Researcher: How does the starting design, a 63-residue minibinder, sit on its target, the ribonuclease VapC?
Target: MKLVDANVLLYAVDRGAEHHRVAKAWLDAAIAGPETVLMPWVSLLAFVRLVTHPSVYEHPLQVGQALDVVDGWLAAAAVVAPEPDARHAARLRELLDATGRGGNLVNDAHLAALALAHRASVVTFHSDFGRFPGVTWERPD
Starting design: NRFKYTEEEYEALLKFLRKKTQDLFKIMSKGDENSSRNQAEFDALLDKYDELRDELEELRRQQ

Modeller: All structures and outcomes here are computed, not measured. The binder uses two helices. From the first, Arg18, Thr21, Gln22 and Phe25 meet the target's Pro54 to Tyr57 loop. From the second, Phe42, Leu46 and Tyr49 cover that loop and its neighbours, Asp47 and Asp50 pair with target Arg49, and Ser35 and Ser36 reach target His126, Asn104 and Asp128.

Researcher: What does changing the binder's serine 29 to glutamate do?

Modeller: It is predicted to improve binding. This first-helix serine offers only a backbone hydrogen bond to target His19. Glutamate keeps that, lies against target Tyr11, Ala17, Glu18 and His19, and hydrogen-bonds to the backbone of the last two. Its reach seems to outweigh the like charge of Glu18. Elsewhere, binder Asp43 gains a salt bridge to target Arg49, while binder Arg18 loses a hydrogen bond. This becomes the working design.

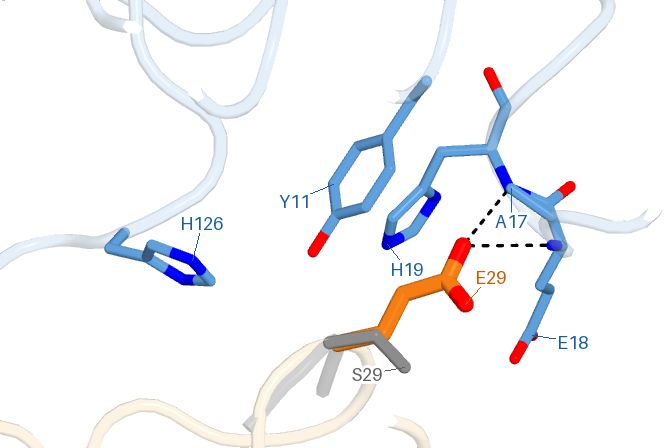
Serine 29 (gray) to glutamate (orange), with target Tyr11, Ala17, Glu18 and His19 in blue. Dashes in these pictures mark polar contacts in a single prediction; the discussion ignores those that don't recur across predictions.

Researcher: And phenylalanine 25 to methionine?

Modeller: Computed binding goes down. The ring touches target Leu10, Val56 and Tyr57, whereas methionine here reaches only Val56, probably leaving the hydrophobic patch less well covered. Binder Asp47 also loses its salt bridge. Phenylalanine stays.

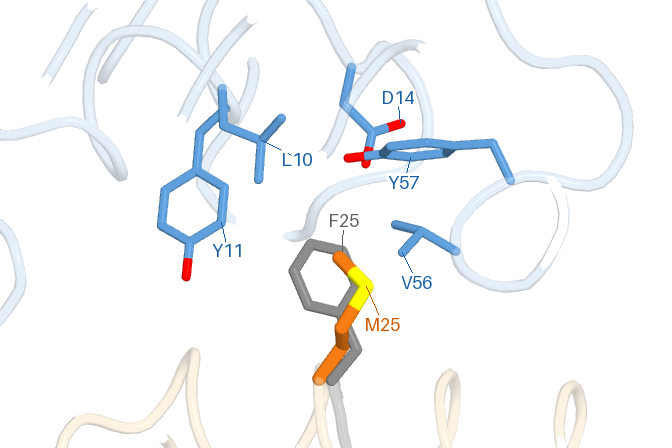
Phenylalanine 25 to methionine, near target Leu10, Val56 and Tyr57.

Researcher: What about phenylalanine 42 to glutamine?

Modeller: That variant is expected to be a weaker binder and is set aside. Glutamine keeps target Leu50 but loses Val56, and binder Phe25 loses target Tyr57. A polar amide is probably a poor partner for these aliphatic side chains.

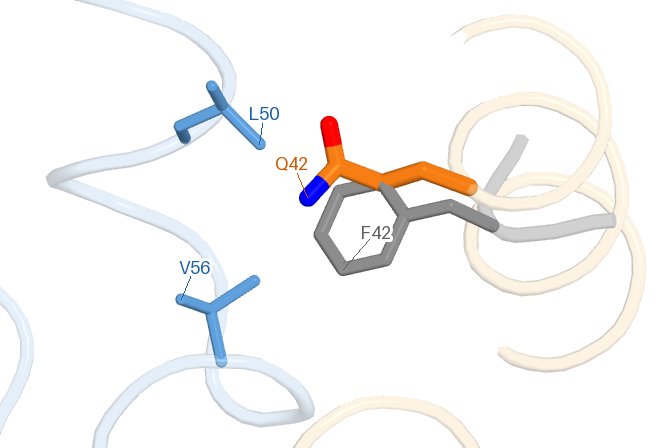
Phenylalanine 42 to glutamine, beside target Leu50 and Val56.

Researcher: Suppose we combine glutamine 39 to glutamate with leucine 46 to isoleucine?

Modeller: Predicted binding is essentially unchanged, so neither is kept. Gln39 has no lasting target contact; glutamate hydrogen-bonds to target His126 but sits near the like-charged Asp108. Isoleucine keeps target His53 and trades Arg49 for Val56, while binder Phe25 loses target Leu10. Gains and losses may cancel.

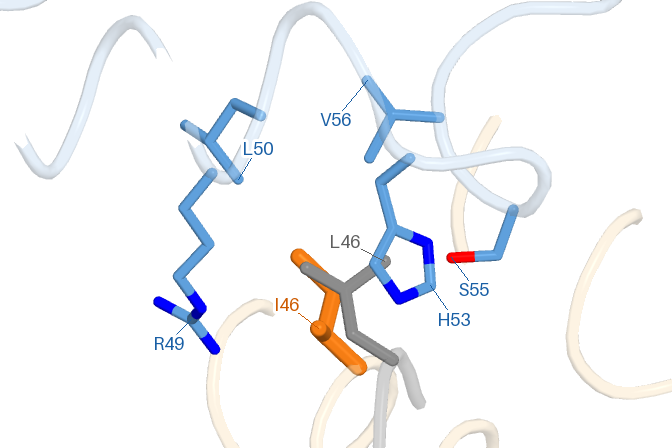
Leucine 46 to isoleucine, near target Arg49, His53 and Val56.

Researcher: How does phenylalanine 25 to tyrosine fare?

Modeller: It is predicted to be harmful. Tyrosine holds target Val56 and Tyr57 and adds a hydrogen bond to the latter, but loses Leu10. That nonpolar contact may matter more than the new bond. The working design stands.

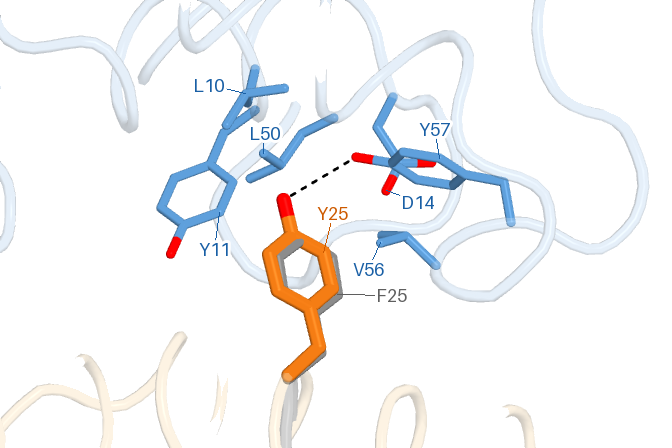
Phenylalanine 25 to tyrosine, near target Leu10, Val56 and Tyr57.

Researcher: And serine 35 to arginine with glutamine 39 to glutamate?

Modeller: Computed binding goes up. In the working design, Ser35 hydrogen-bonds to target Asp128. Arginine forms a salt bridge with target Asp108 and lies against His126, hydrogen-bonding to it. Glu39 only grazes target Asn104 and His126. Binder Leu46 gains target Val56, and binder Asp47 loses its salt bridge. A positive charge plausibly suits this acidic patch, though the credit belongs to the pair. Both are carried forward.

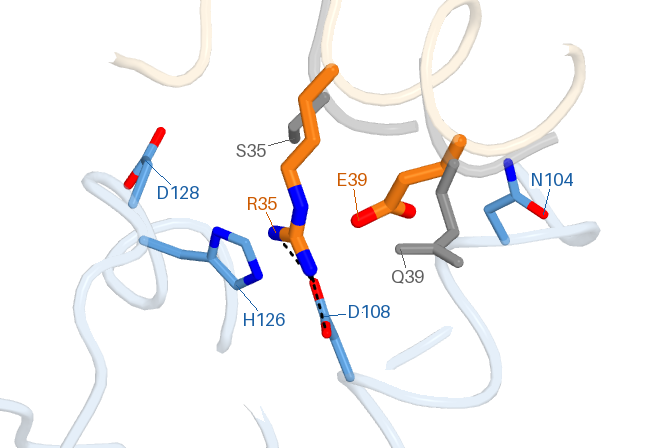
Serine 35 to arginine and glutamine 39 to glutamate, near target Asn104, Asp108, His126 and Asp128.

Researcher: What happens with aspartate 47 to glutamate?

Modeller: It is predicted to be harmless, with no real gain. Aspartate now just brushes target Arg49, and the longer glutamate finds no regular partner, so little seems to be at stake. Aspartate remains.

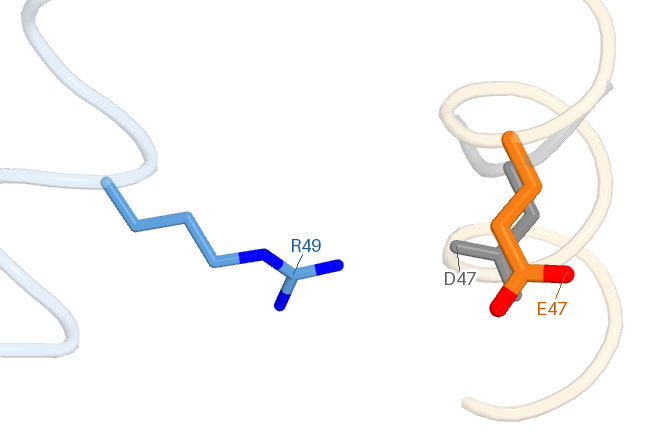
Aspartate 47 to glutamate, with target Arg49.

Researcher: What does phenylalanine 25 to methionine do in the current working design?

Modeller: Here predicted binding is improved. Methionine gives up target Tyr57 but this time holds Leu10 as well as Val56. Along the same helix, Arg18 gains contact with target Glu58, Thr21 hydrogen-bonds to target Ser55, and Gln22 to the backbone of target Val56. With Arg35 and Glu39 present, the flexible side chain may let the helix settle differently. Met25 joins the working design.

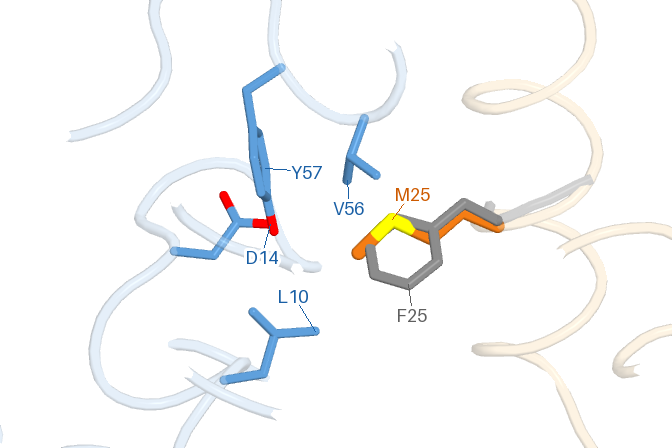
Phenylalanine 25 to methionine, with target Leu10, Val56 and Tyr57.

Researcher: And methionine 28 to isoleucine with tyrosine 49 to tryptophan?

Modeller: The pair is predicted to impair binding and is dropped. Neither side chain at 28 engages the target consistently, and tryptophan meets the same target His53, Pro54 and Ser55 as tyrosine. The visible loss is in the binder's loop, where Asp32 lets go of target His126 and the Ser127 backbone.

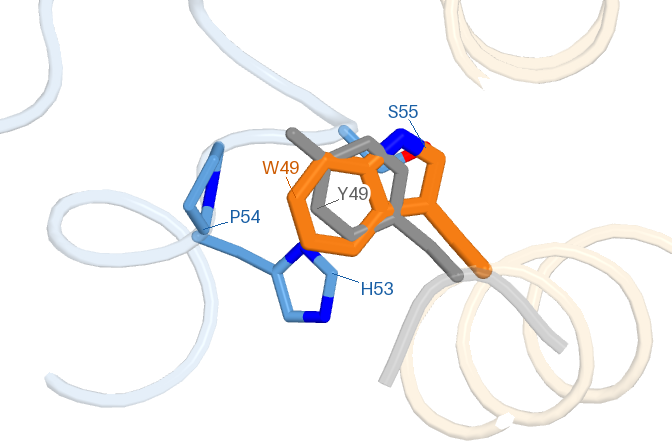
Tyrosine 49 to tryptophan, against target His53, Pro54 and Ser55.

Researcher: What about leucine 46 to isoleucine alone?

Modeller: Predicted binding is reduced. Both isomers touch target His53 and Val56, but binder Thr21 loses its hydrogen bond to target Ser55. Branching nearer the backbone may disturb the fit around that loop. Leucine is retained.

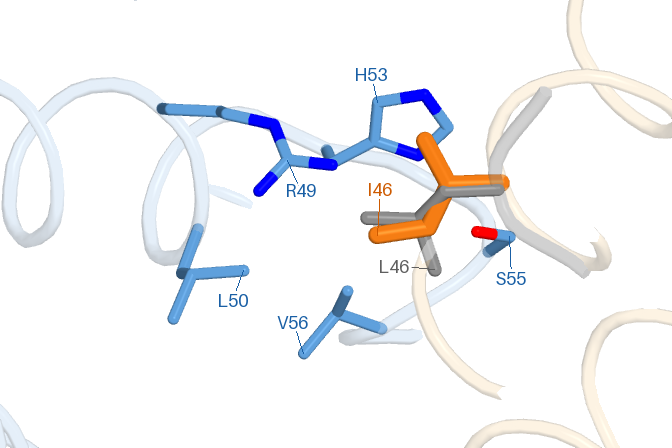
Leucine 46 to isoleucine, near target His53, Ser55 and Val56.

Researcher: How about threonine 21 to asparagine?

Modeller: This variant is expected to be a much weaker binder. Asparagine still hydrogen-bonds to target Ser55 but lacks threonine's snug contact with Ser55 and Val56, and binder Leu46 loses Val56 too. Threonine, which stays, probably supplies a useful methyl group alongside its hydroxyl.

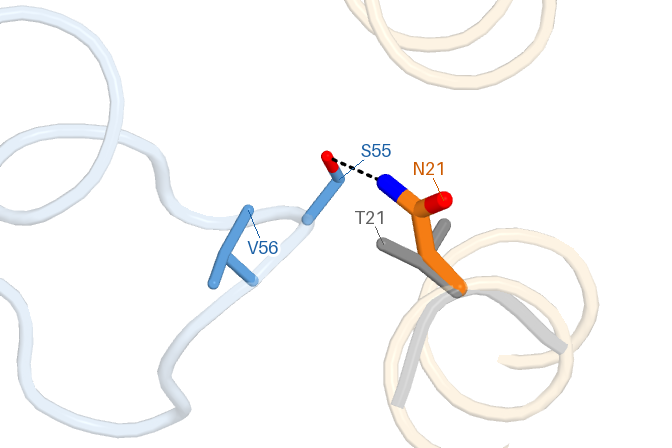
Threonine 21 to asparagine, beside target Ser55 and Val56.

Researcher: And leucine 46 to isoleucine together with tyrosine 49 to tryptophan?

Modeller: Computed binding goes down sharply, so neither is adopted. Both positions keep their partners, yet binder Thr21 loses its bond to target Ser55 and binder Asp32 loses target His126. This is worse than isoleucine alone, suggesting the larger ring adds a cost in this combination.

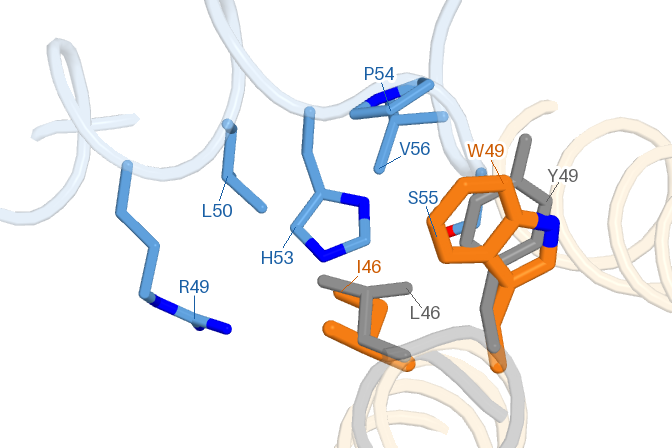
Leucine 46 to isoleucine and tyrosine 49 to tryptophan, around target His53 to Val56.

Researcher: What does serine 36 to leucine give?

Modeller: The substitution is predicted to be harmful. Serine hydrogen-bonds to target Asn104 through both side chain and backbone. Leucine replaces those bonds with nonpolar contact to target Asn104 and Leu105, apparently a poor exchange, and binder Asp32 loses its hydrogen bond to target His126. Serine is kept.

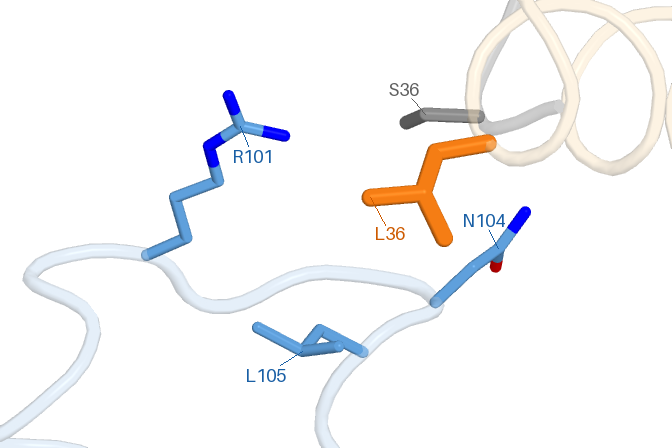
Serine 36 to leucine, near target Asn104 and Leu105.

Researcher: And serine 36 to tyrosine with tyrosine 49 to tryptophan?

Modeller: Predicted binding is reduced, leaving the working design as it is. Tyr36 keeps the backbone bond to target Asn104, rests against Asn104 and Leu105, and hydrogen-bonds to target Asp108, while Trp49 keeps the old partners. Losing serine's side-chain bond may matter, but the substitutions cannot be separated.

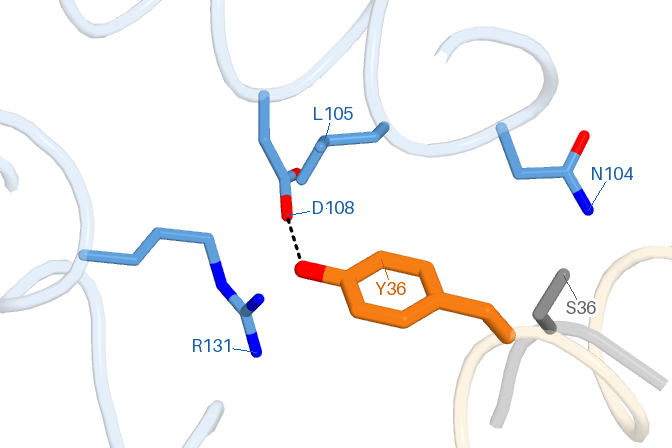
Serine 36 to tyrosine, near target Asn104, Leu105 and Asp108.

Researcher: What about methionine 28 to isoleucine by itself?

Modeller: It is predicted to impair binding severely and is not kept. Methionine has no regular target partner and isoleucine only skims target His126, yet binder Asp32 again loses target His126 and Ser127. Met28 may help position the binder's loop. The contacts don't explain why the drop is milder with Trp49 present.

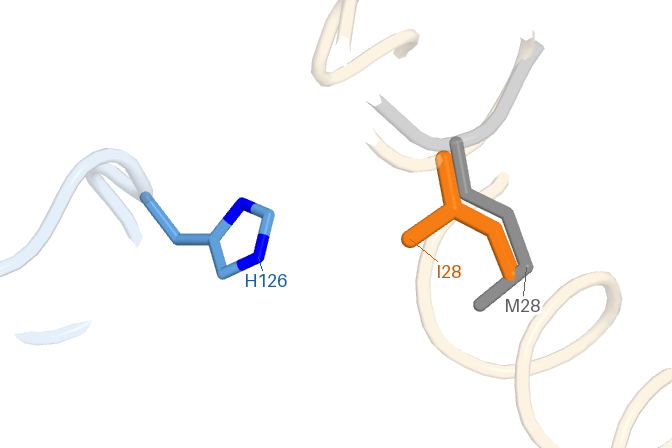
Methionine 28 to isoleucine, with target His126.

Researcher: And leucine 46 to asparagine?

Modeller: That variant is expected to be a far weaker binder, so leucine stays. Leucine sits against target His53 and Val56, probably favoring a nonpolar side chain, but the asparagine complex is too uncertain to assign contacts.

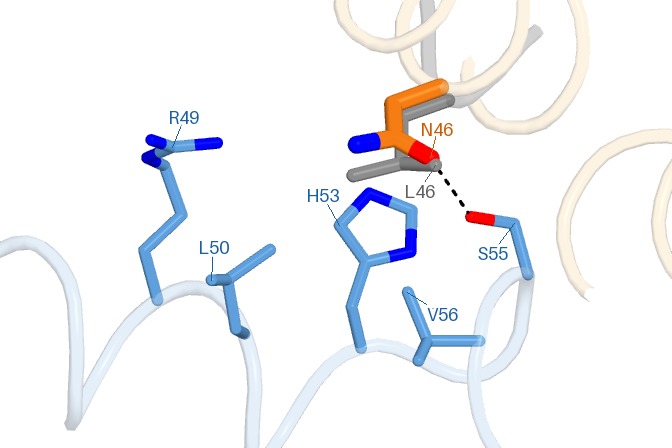
Leucine 46 to asparagine, with target His53 and Val56.

Researcher: Which design comes out best?

Modeller: The one with Met25, Glu29, Arg35 and Glu39. It is expected to be a much stronger binder than the start, and its interface is modelled with confidence.
Final design: NRFKYTEEEYEALLKFLRKKTQDLMKIMEKGDENRSRNEAEFDALLDKYDELRDELEELRRQQ

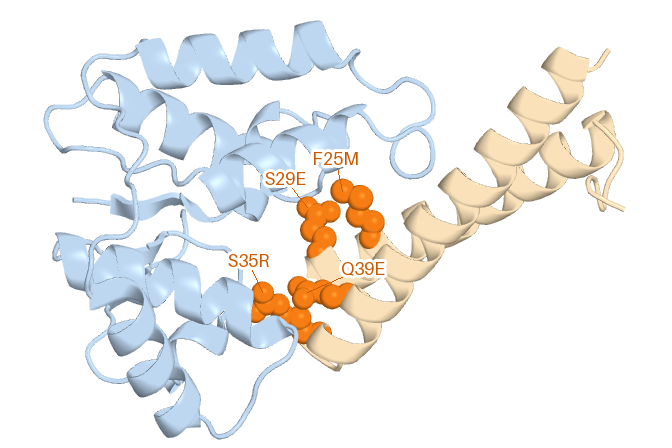
The final complex, target pale blue and binder pale orange, with side chains that differ from the start as orange spheres.

Researcher: So what does this target want from a binder?

Modeller: The predictions favor close nonpolar contact around target Val56, from binder Thr21, Met25, Phe42 and Leu46, with Tyr49 covering target His53 to Ser55. Position 25 does best reaching target Leu10 too, and whether methionine manages that depends on the surrounding design.

Polar contacts flank this core. Binder Glu29 bonds to the target backbone at Glu18 and His19, and binder Asp43 pairs with target Arg49. Binder Arg35 meets target Asp108 and Asp128, binder Ser36 and Glu39 bond to target Asn104, and binder Asp32 holds target His126 and Ser127, perhaps supported by Met28.

The predictions argue against amides at binder positions 21, 42 and 46, tyrosine at 25, isoleucine at 28 or 46, and probably bulky side chains at 36. Tryptophan at 49 appears only in combinations, none of which improves on the working design.